Interviewer: The target is the putative N-acetyltransferase YsnE from Eubacteriales: MKIAYEYVKIPNNDFVLLCSLLDEHLNDIVGGEIQRSQYLQYNLTDNIHDIVIAYEIKEGEKIPVGCGSFKRYIPEEGEGNLKETAEIKRMFIKEELRGYGIGKEILSVLENKAKEQAFRKIILETGRPLAAAMKLYMKFGFHIINNYGQYKDMNDSVCMEKKL

The starting minibinder is: MTLREQALAETRAYLRTLGGRWRIEPWENPRTGDVAVFALRLDAPDDDDDDDANFIIFEFEAN

Modelled complex:
Amino acid sequence: MKIAYEYVKIPNNDFVLLCSLLDEHLNDIVGGEIQRSQYLQYNLTDNIHDIVIAYEIKEGEKIPVGCGSFKRYIPEEGEGNLKETAEIKRMFIKEELRGYGIGKEILSVLENKAKEQAFRKIILETGRPLAAAMKLYMKFGFHIINNYGQYKDMNDSVCMEKKL
Amino acid sequence: MTLREQALAETRAYLRTLGGRWRIEPWENPRTGDVAVFALRLDAPDDDDDDDANFIIFEFEAN
């Protein structure tokens, strides 16, 4: 199996497709409109300009199989420790392609791009029902932190950070 | 003893029966007081996700 990783600065149709699959998956897991509606606030025009797309290469064709992105996090009052922070968004790998290290590679590219842009840490939010995501992030070196930003009101969310 | 402290103690005791090196991260639900402890085995061979025994979630209810 051959996977190619592309870094793009503007959302494309492949990223939009993968994000729609992510939204469907989250609806199946959480079943709650409240958490889903809060995620819908993360539309693609909300300052996302750093995107990685993973493609499976088959017979000269590339098929989008996973993605991840980051945006600059704008700290709220009392969040001075989150200055120069990139927030990971829209991490998704098709279920049948998990377990092949694709998520780790996406995170590696995003981390390197964040370092190139002088970010000092990366942060993200995930939920407890997403055990595979928790495993991935802990293995990549993330640690649990107090919820930040909009997630302060989302009591079932787990927020994490990694210093760069 | 808080539920968080109890959860950590019970998790560590169980993980000692399994052997290996483990990294744990406790999390507390601020609404319910429930605690989860996420446990990752550090000395497993490469992380190709072939064994759920290398990542365990322990759940503790606050009731």

Where do they meet?

Designer: The binder's three strands lie against a target helix bearing Ala131, Met134, Lys135, Met138 and Lys139, and nearby residues including Arg128, His143, Ile144 and Asn155. Here, residues numbered above 100 are the target's, and the rest are the binder's. All structures and binding outcomes are computed, not measured.

Interviewer: Suppose the first round introduces p.Glu25Ser + p.Asn29Pro + p.Phe55Leu. What happens to binding?

Designer: It is predicted to weaken. Ser25 keeps the hydrogen bond to Ile144's backbone but loses Met138 and His143. Pro29 cannot hydrogen-bond to Asp156, and Leu55 reaches only Ala131, where phenylalanine also covers Met134 and Lys135. The starting design remains the current lead.

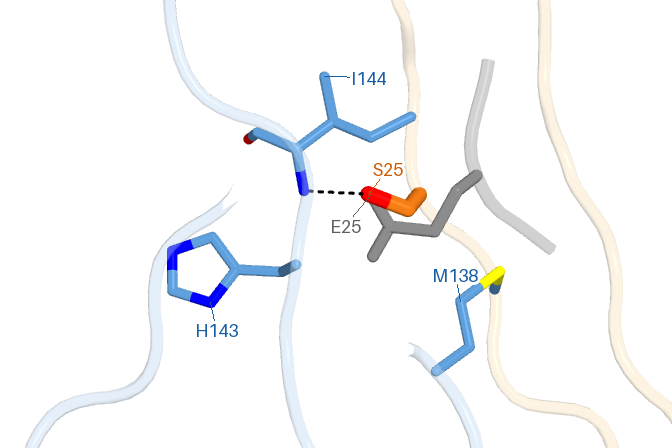
Close-up of p.Glu25Ser with Met138, His143 and Ile144, showing the old side chain in gray, the new in orange and target residues in blue. Here and below, any dashes link polar atoms that lie close in one sampled model; the description keeps to bonds found in a majority of the models.

Interviewer: Does p.Pro26Val + p.Asn29Ala + p.Ala36Thr enhance affinity?

Designer: Yes, in the prediction, and this becomes the current lead. Positions 29 and 31 lose their links to Asp156, but Trp27 gains Asn155 and a hydrogen bond to Ser157's backbone. The new residues only graze the target. Valine and threonine favor strands, so they may help by steadying the sheet.

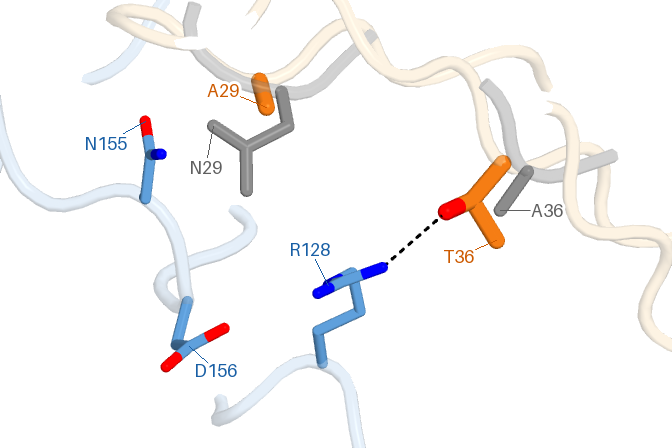
Close-up of p.Asn29Ala + p.Ala36Thr with Arg128, Asn155 and Asp156.

Interviewer: Should I expect p.Val26Ile + p.Leu40Phe + p.Asp48Lys to leave binding intact?

Designer: No, expect it to be much worse. Phe40 lies against Lys135 and Lys139 but loses leucine's contact with Met138. Lys48 drifts off Lys135, perhaps through charge repulsion, and Ile26 stays peripheral. A new Asp46 salt bridge to Lys139 does not compensate.

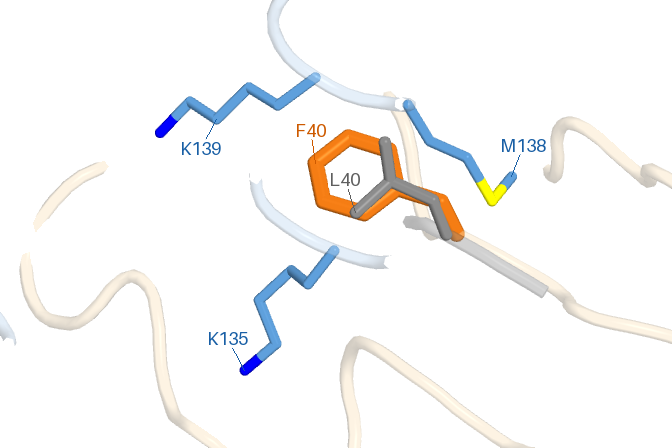
Close-up of p.Leu40Phe with Lys135, Met138 and Lys139.

Interviewer: What would p.Phe38Tyr + p.Asp51Leu do?

Designer: Binding would likely improve, so both changes carry forward. Tyr38, on the middle strand, keeps the ring's packing against Met134, Met138 and Ile144 and adds a hydrogen bond to Arg128's backbone. That hydroxyl is the plausible cause, since position 51 only brushes Lys135 either way, but the changes come together.

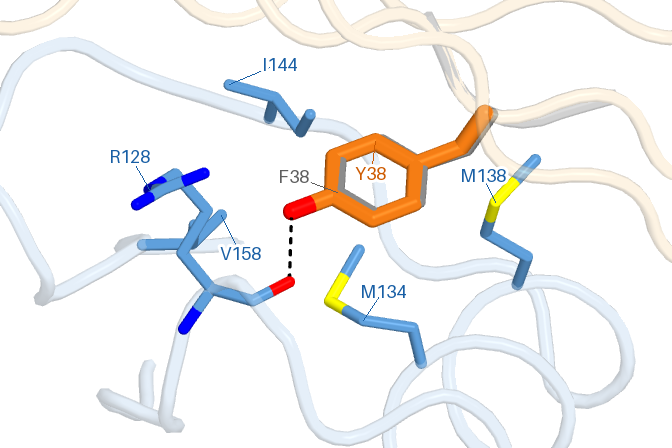
Close-up of p.Phe38Tyr with Arg128, Met134, Met138, Ile144 and Val158.

Interviewer: Does p.Arg23Phe + p.Phe55Asn + p.Glu59Asp beat the current lead?

Designer: No, predicted binding falls sharply, with no reliable docked structure. In the lead, Arg23 touches Met138, Phe55 covers the target helix, and Glu59 pairs with Arg128. Small, polar asparagine probably cannot replace that ring, and aspartate has less reach than glutamate.

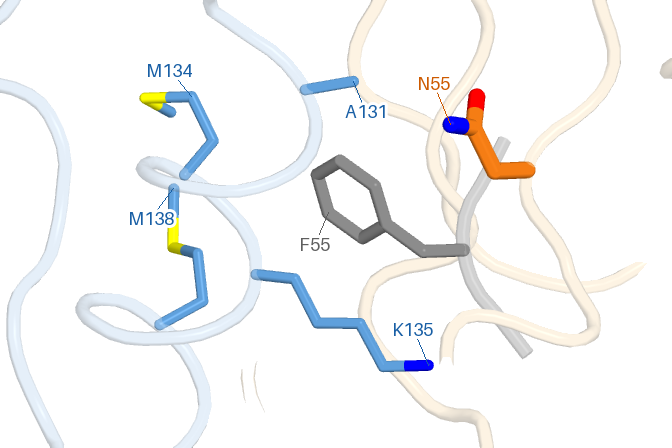
Close-up of p.Phe55Asn with Ala131, Met134, Lys135 and Met138.

Interviewer: Would p.Glu25Val + p.Trp27Leu + p.Ala29Gln alter binding?

Designer: Yes, modelled binding is far worse, and the binder's placement becomes uncertain. All three sit on the first strand, which in the lead runs from Met138 to Asn155. Valine's side chain cannot make Glu25's hydrogen bond to Ile144, and leucine reshapes Trp27's contact with Ile144 and Val158. Their separate effects are unknown.

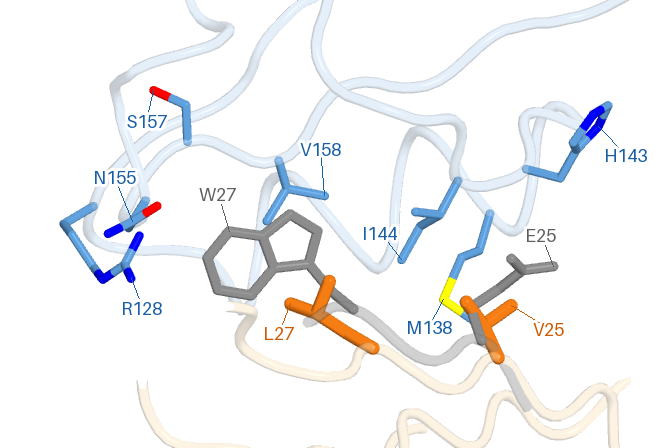
Close-up of p.Trp27Leu + p.Glu25Val with Arg128, Met138, His143, Ile144, Asn155 and Val158.

Interviewer: Suppose we introduce p.Pro30Val + p.Tyr38Trp + p.Asp50Tyr?

Designer: Binding would probably weaken greatly, and no convincing complex emerges. Pro30 normally rests on the target loop from Lys152 to Asn155, and valine lacks its rigidity. Tryptophan removes Tyr38's hydroxyl and may crowd the center. Asp50 has no stable contact to lose.

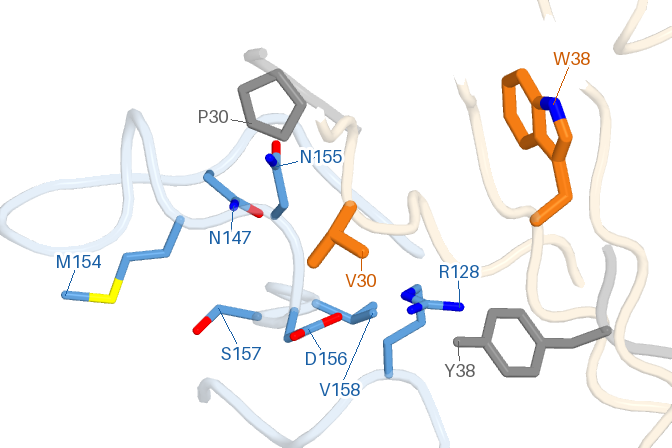
Close-up of p.Pro30Val + p.Tyr38Trp, laid onto the earlier design's pose, with Arg128, Met154, Asn155 and Val158.

Interviewer: Is affinity enhanced by p.Glu25Phe + p.Asp50Gln + p.Asn54Gln + p.Ile57Met?

Designer: No, it is predicted to be greatly diminished. Phe25 keeps glutamate's neighbors and adds Met160, but loses the hydrogen bond to Ile144. Met57 shifts from Ala131 to Pro129, Gln50 gains a backbone hydrogen bond to Lys135, and Gln54 stays marginal. Extra packing at 25 may not replace a polar anchor.

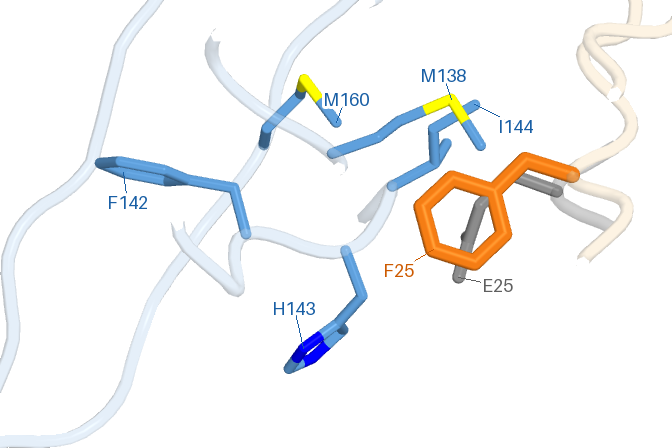
Close-up of p.Glu25Phe with Met138, Phe142, His143, Ile144 and Met160.

Interviewer: Should binding survive p.Leu40Asp + p.Phe55Gln?

Designer: Expect a severe loss, with no dependable binding mode. Leu40 and Phe55 together cover the target helix from Ala131 to Lys139. Its lysines might seem to invite polar partners, but its methionines and the lysines' hydrocarbon stems probably need nonpolar cover.

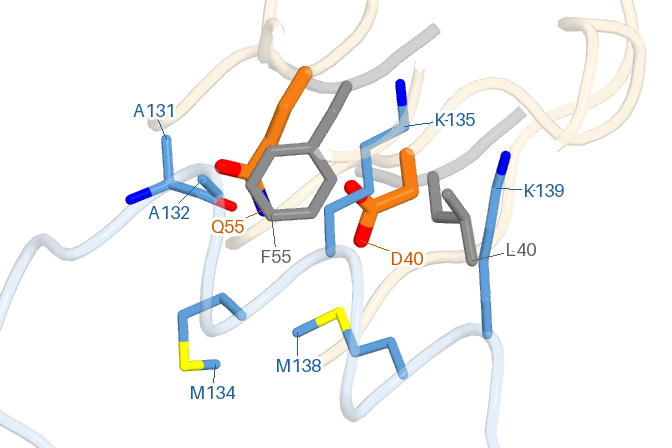
Close-up of p.Phe55Gln + p.Leu40Asp with Ala131, Met134, Lys135, Met138 and Lys139.

Interviewer: What happens with p.Arg23Phe + p.Asp46Ser?

Designer: Binding would likely weaken considerably. Phe23 keeps Met138 and adds His143, while Ser46 loses a faint contact with Lys139. Elsewhere, packing disappears between Arg31 and Asp153, Thr36 and Arg128, and Leu40 and Lys135. The local contacts don't explain so large a drop.

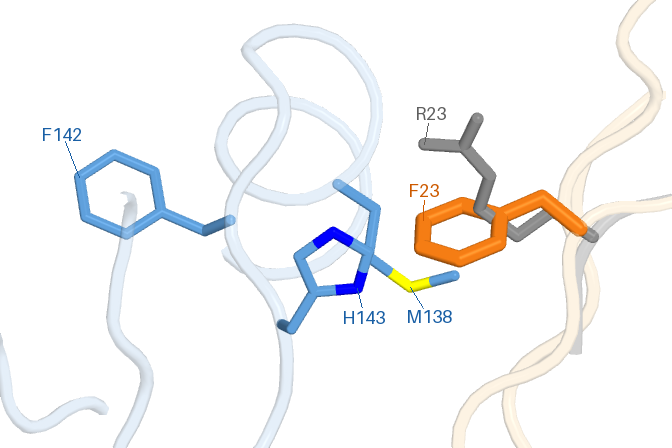
Close-up of p.Arg23Phe with Met138, Phe142 and His143.

Interviewer: Does p.Phe55Glu + p.Glu59Asp bind more tightly?

Designer: No, computed affinity is far lower, and the docking is unresolved. Glutamate at 55 would put a charge against nonpolar Ala131, Met134 and Met138, which is probably costly. Shortening Glu59 may also strain its salt bridge to Arg128.

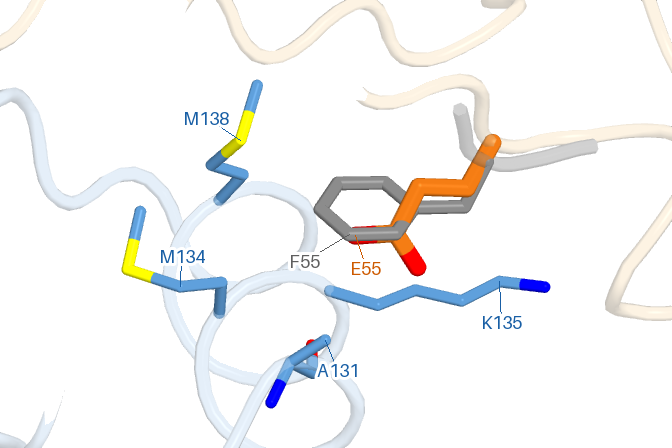
Close-up of p.Phe55Glu with Ala131, Met134, Lys135 and Met138.

Interviewer: Would p.Val26Ala + p.Leu40Ile + p.Phe55Leu + p.Glu59Lys preserve binding?

Designer: No, the prediction is much worse and gives no trustworthy arrangement. Positions 40 and 55 stay hydrophobic, so their shape may matter too. But Lys59 also sets a positive charge near Arg128, and alanine favors a strand less than valine does.

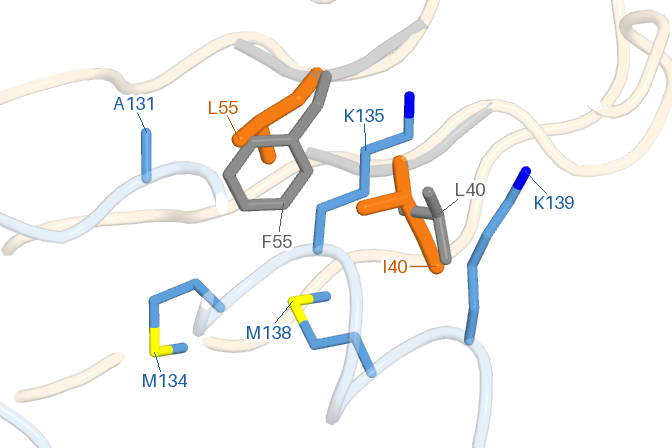
Close-up of p.Leu40Ile + p.Phe55Leu with Ala131, Met134, Lys135, Met138 and Lys139.

Interviewer: Suppose p.Ala29Gln + p.Arg31Tyr are introduced?

Designer: Binding would probably weaken. Gln29 gains a hydrogen bond to Asn155's backbone, but Tyr31 loses both arginine's salt bridge to Asp153 and its backbone hydrogen bond to Asn155. Pro30 also leaves Lys152 and Asp153, suggesting a looser hold on that loop.

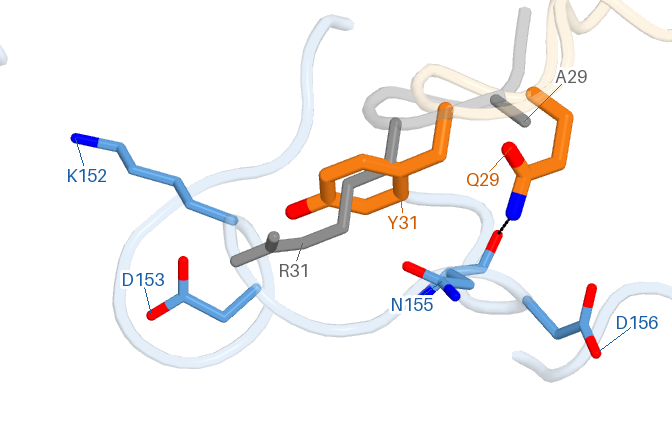
Close-up of p.Arg31Tyr + p.Ala29Gln with Lys152, Asp153, Asn155 and Asp156.

Interviewer: Does p.Pro30Ser + p.Phe55Ser raise affinity?

Designer: No, it drops steeply in the model, which cannot place the binder with confidence. Small, polar serines replace the rings resting on the target's loop and helix, probably weakening two separate footholds.

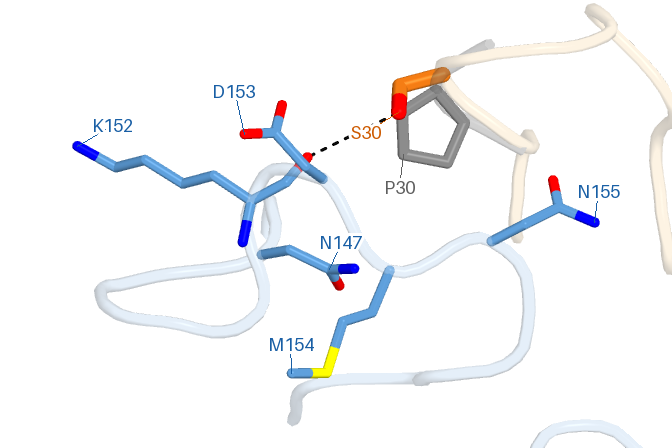
Close-up of p.Pro30Ser with Asn147, Lys152, Asp153, Met154 and Asn155.

Interviewer: Should I expect p.Leu8Ile + p.Ala9Glu + p.Arg23Ala + p.Trp27Ala to alter binding?

Designer: Yes, expect it to improve, making this the current lead. Ala23 only skims Met138, and Ala27 keeps just Ile144 and Val158 of tryptophan's partners. However, Thr32 gains a backbone hydrogen bond to Asn155, and Thr36 hydrogen-bonds to Arg128. Less bulk may let the sheet settle better. Positions 8 and 9, in the binder's helix, make no steady target contact but could contribute indirectly.

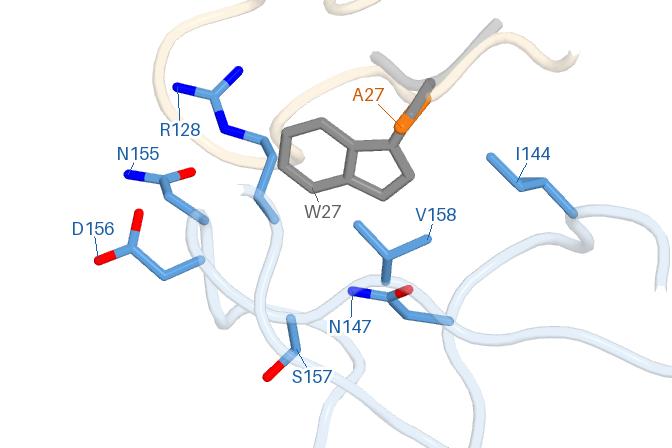
Close-up of p.Trp27Ala with Arg128, Ile144, Asn155, Ser157 and Val158.

Interviewer: What would p.Leu51Ile + p.Phe55Met + p.Glu59Gln do?

Designer: Binding would likely weaken a great deal. Ile51 picks up Ala132, and position 59 has no lasting contact before or after. Met55 keeps Ala131, Met134 and Lys135 but misses Met138, which Tyr38 also loses. Uncovering that methionine may be the cost.

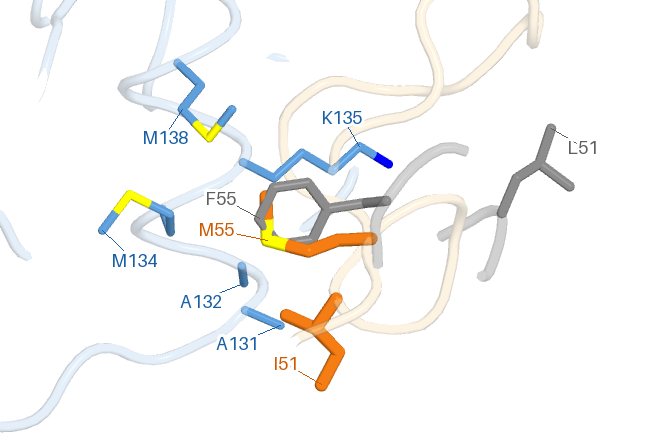
Close-up of p.Phe55Met + p.Leu51Ile with Ala131, Ala132, Met134, Lys135 and Met138.

Interviewer: Does p.Ala27Ile + p.Thr32Ser + p.Phe55Trp + p.Glu59Tyr enhance affinity?

Designer: No, predicted affinity is far lower, with no well-defined complex. Ile27 may crowd Ile144 and Val158, and Trp55 may fit the helix poorly. Thr32 binds through its backbone and Glu59 has no steady partner, so their contacts explain little.

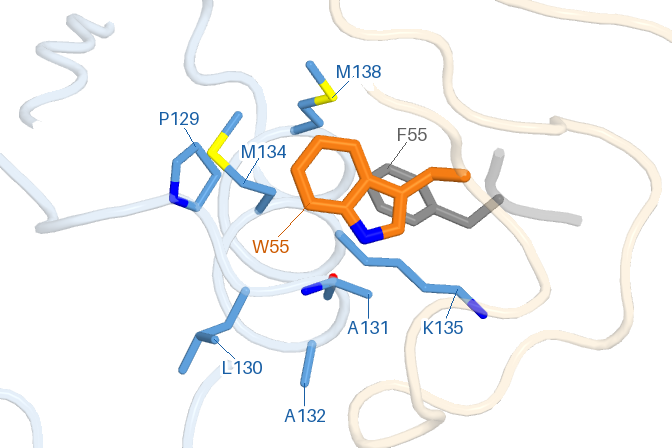
Close-up of p.Phe55Trp with Pro129, Ala131, Met134, Lys135 and Met138.

Interviewer: Which design is best overall?

Designer: The one carrying p.Leu8Ile + p.Ala9Glu + p.Arg23Ala + p.Pro26Val + p.Trp27Ala + p.Asn29Ala + p.Ala36Thr + p.Phe38Tyr + p.Asp51Leu. It is predicted to bind far better than the start, with a confidently modelled interface.

Its sequence is: MTLREQAIEETRAYLRTLGGRWAIEVAEAPRTGDVTVYALRLDAPDDDDDLDANFIIFEFEAN

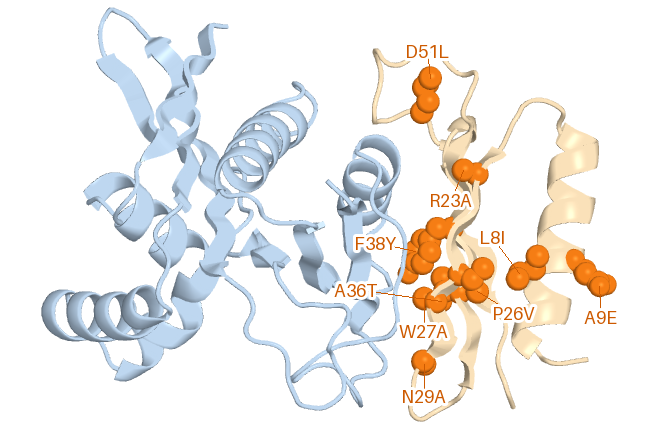
The whole final complex, with the target pale blue, the binder pale orange and side chains that differ from the start as orange spheres.

Interviewer: So what does this target want from a binder?

Designer: The predictions favor nonpolar cover for its helix, especially Met138, from Phe55, Leu40 and Tyr38, with Ile57 on Ala131. Around that they favor polar anchors: Glu25 to His143 and Ile144, and the hydroxyls of Tyr38 and Thr36 to Arg128. Pro30, Arg31 and Thr32 hold the loop around Asn155, while alanine suffices at 23, 27 and 29.

They argue against polar residues at 40 or 55, phenylalanine at 23, and giving up Glu25 or Pro30. Every variant replacing Phe55 or Leu40 fares worse, even with another hydrophobic residue. No change is made alone, though, so each preference is an inference from combinations.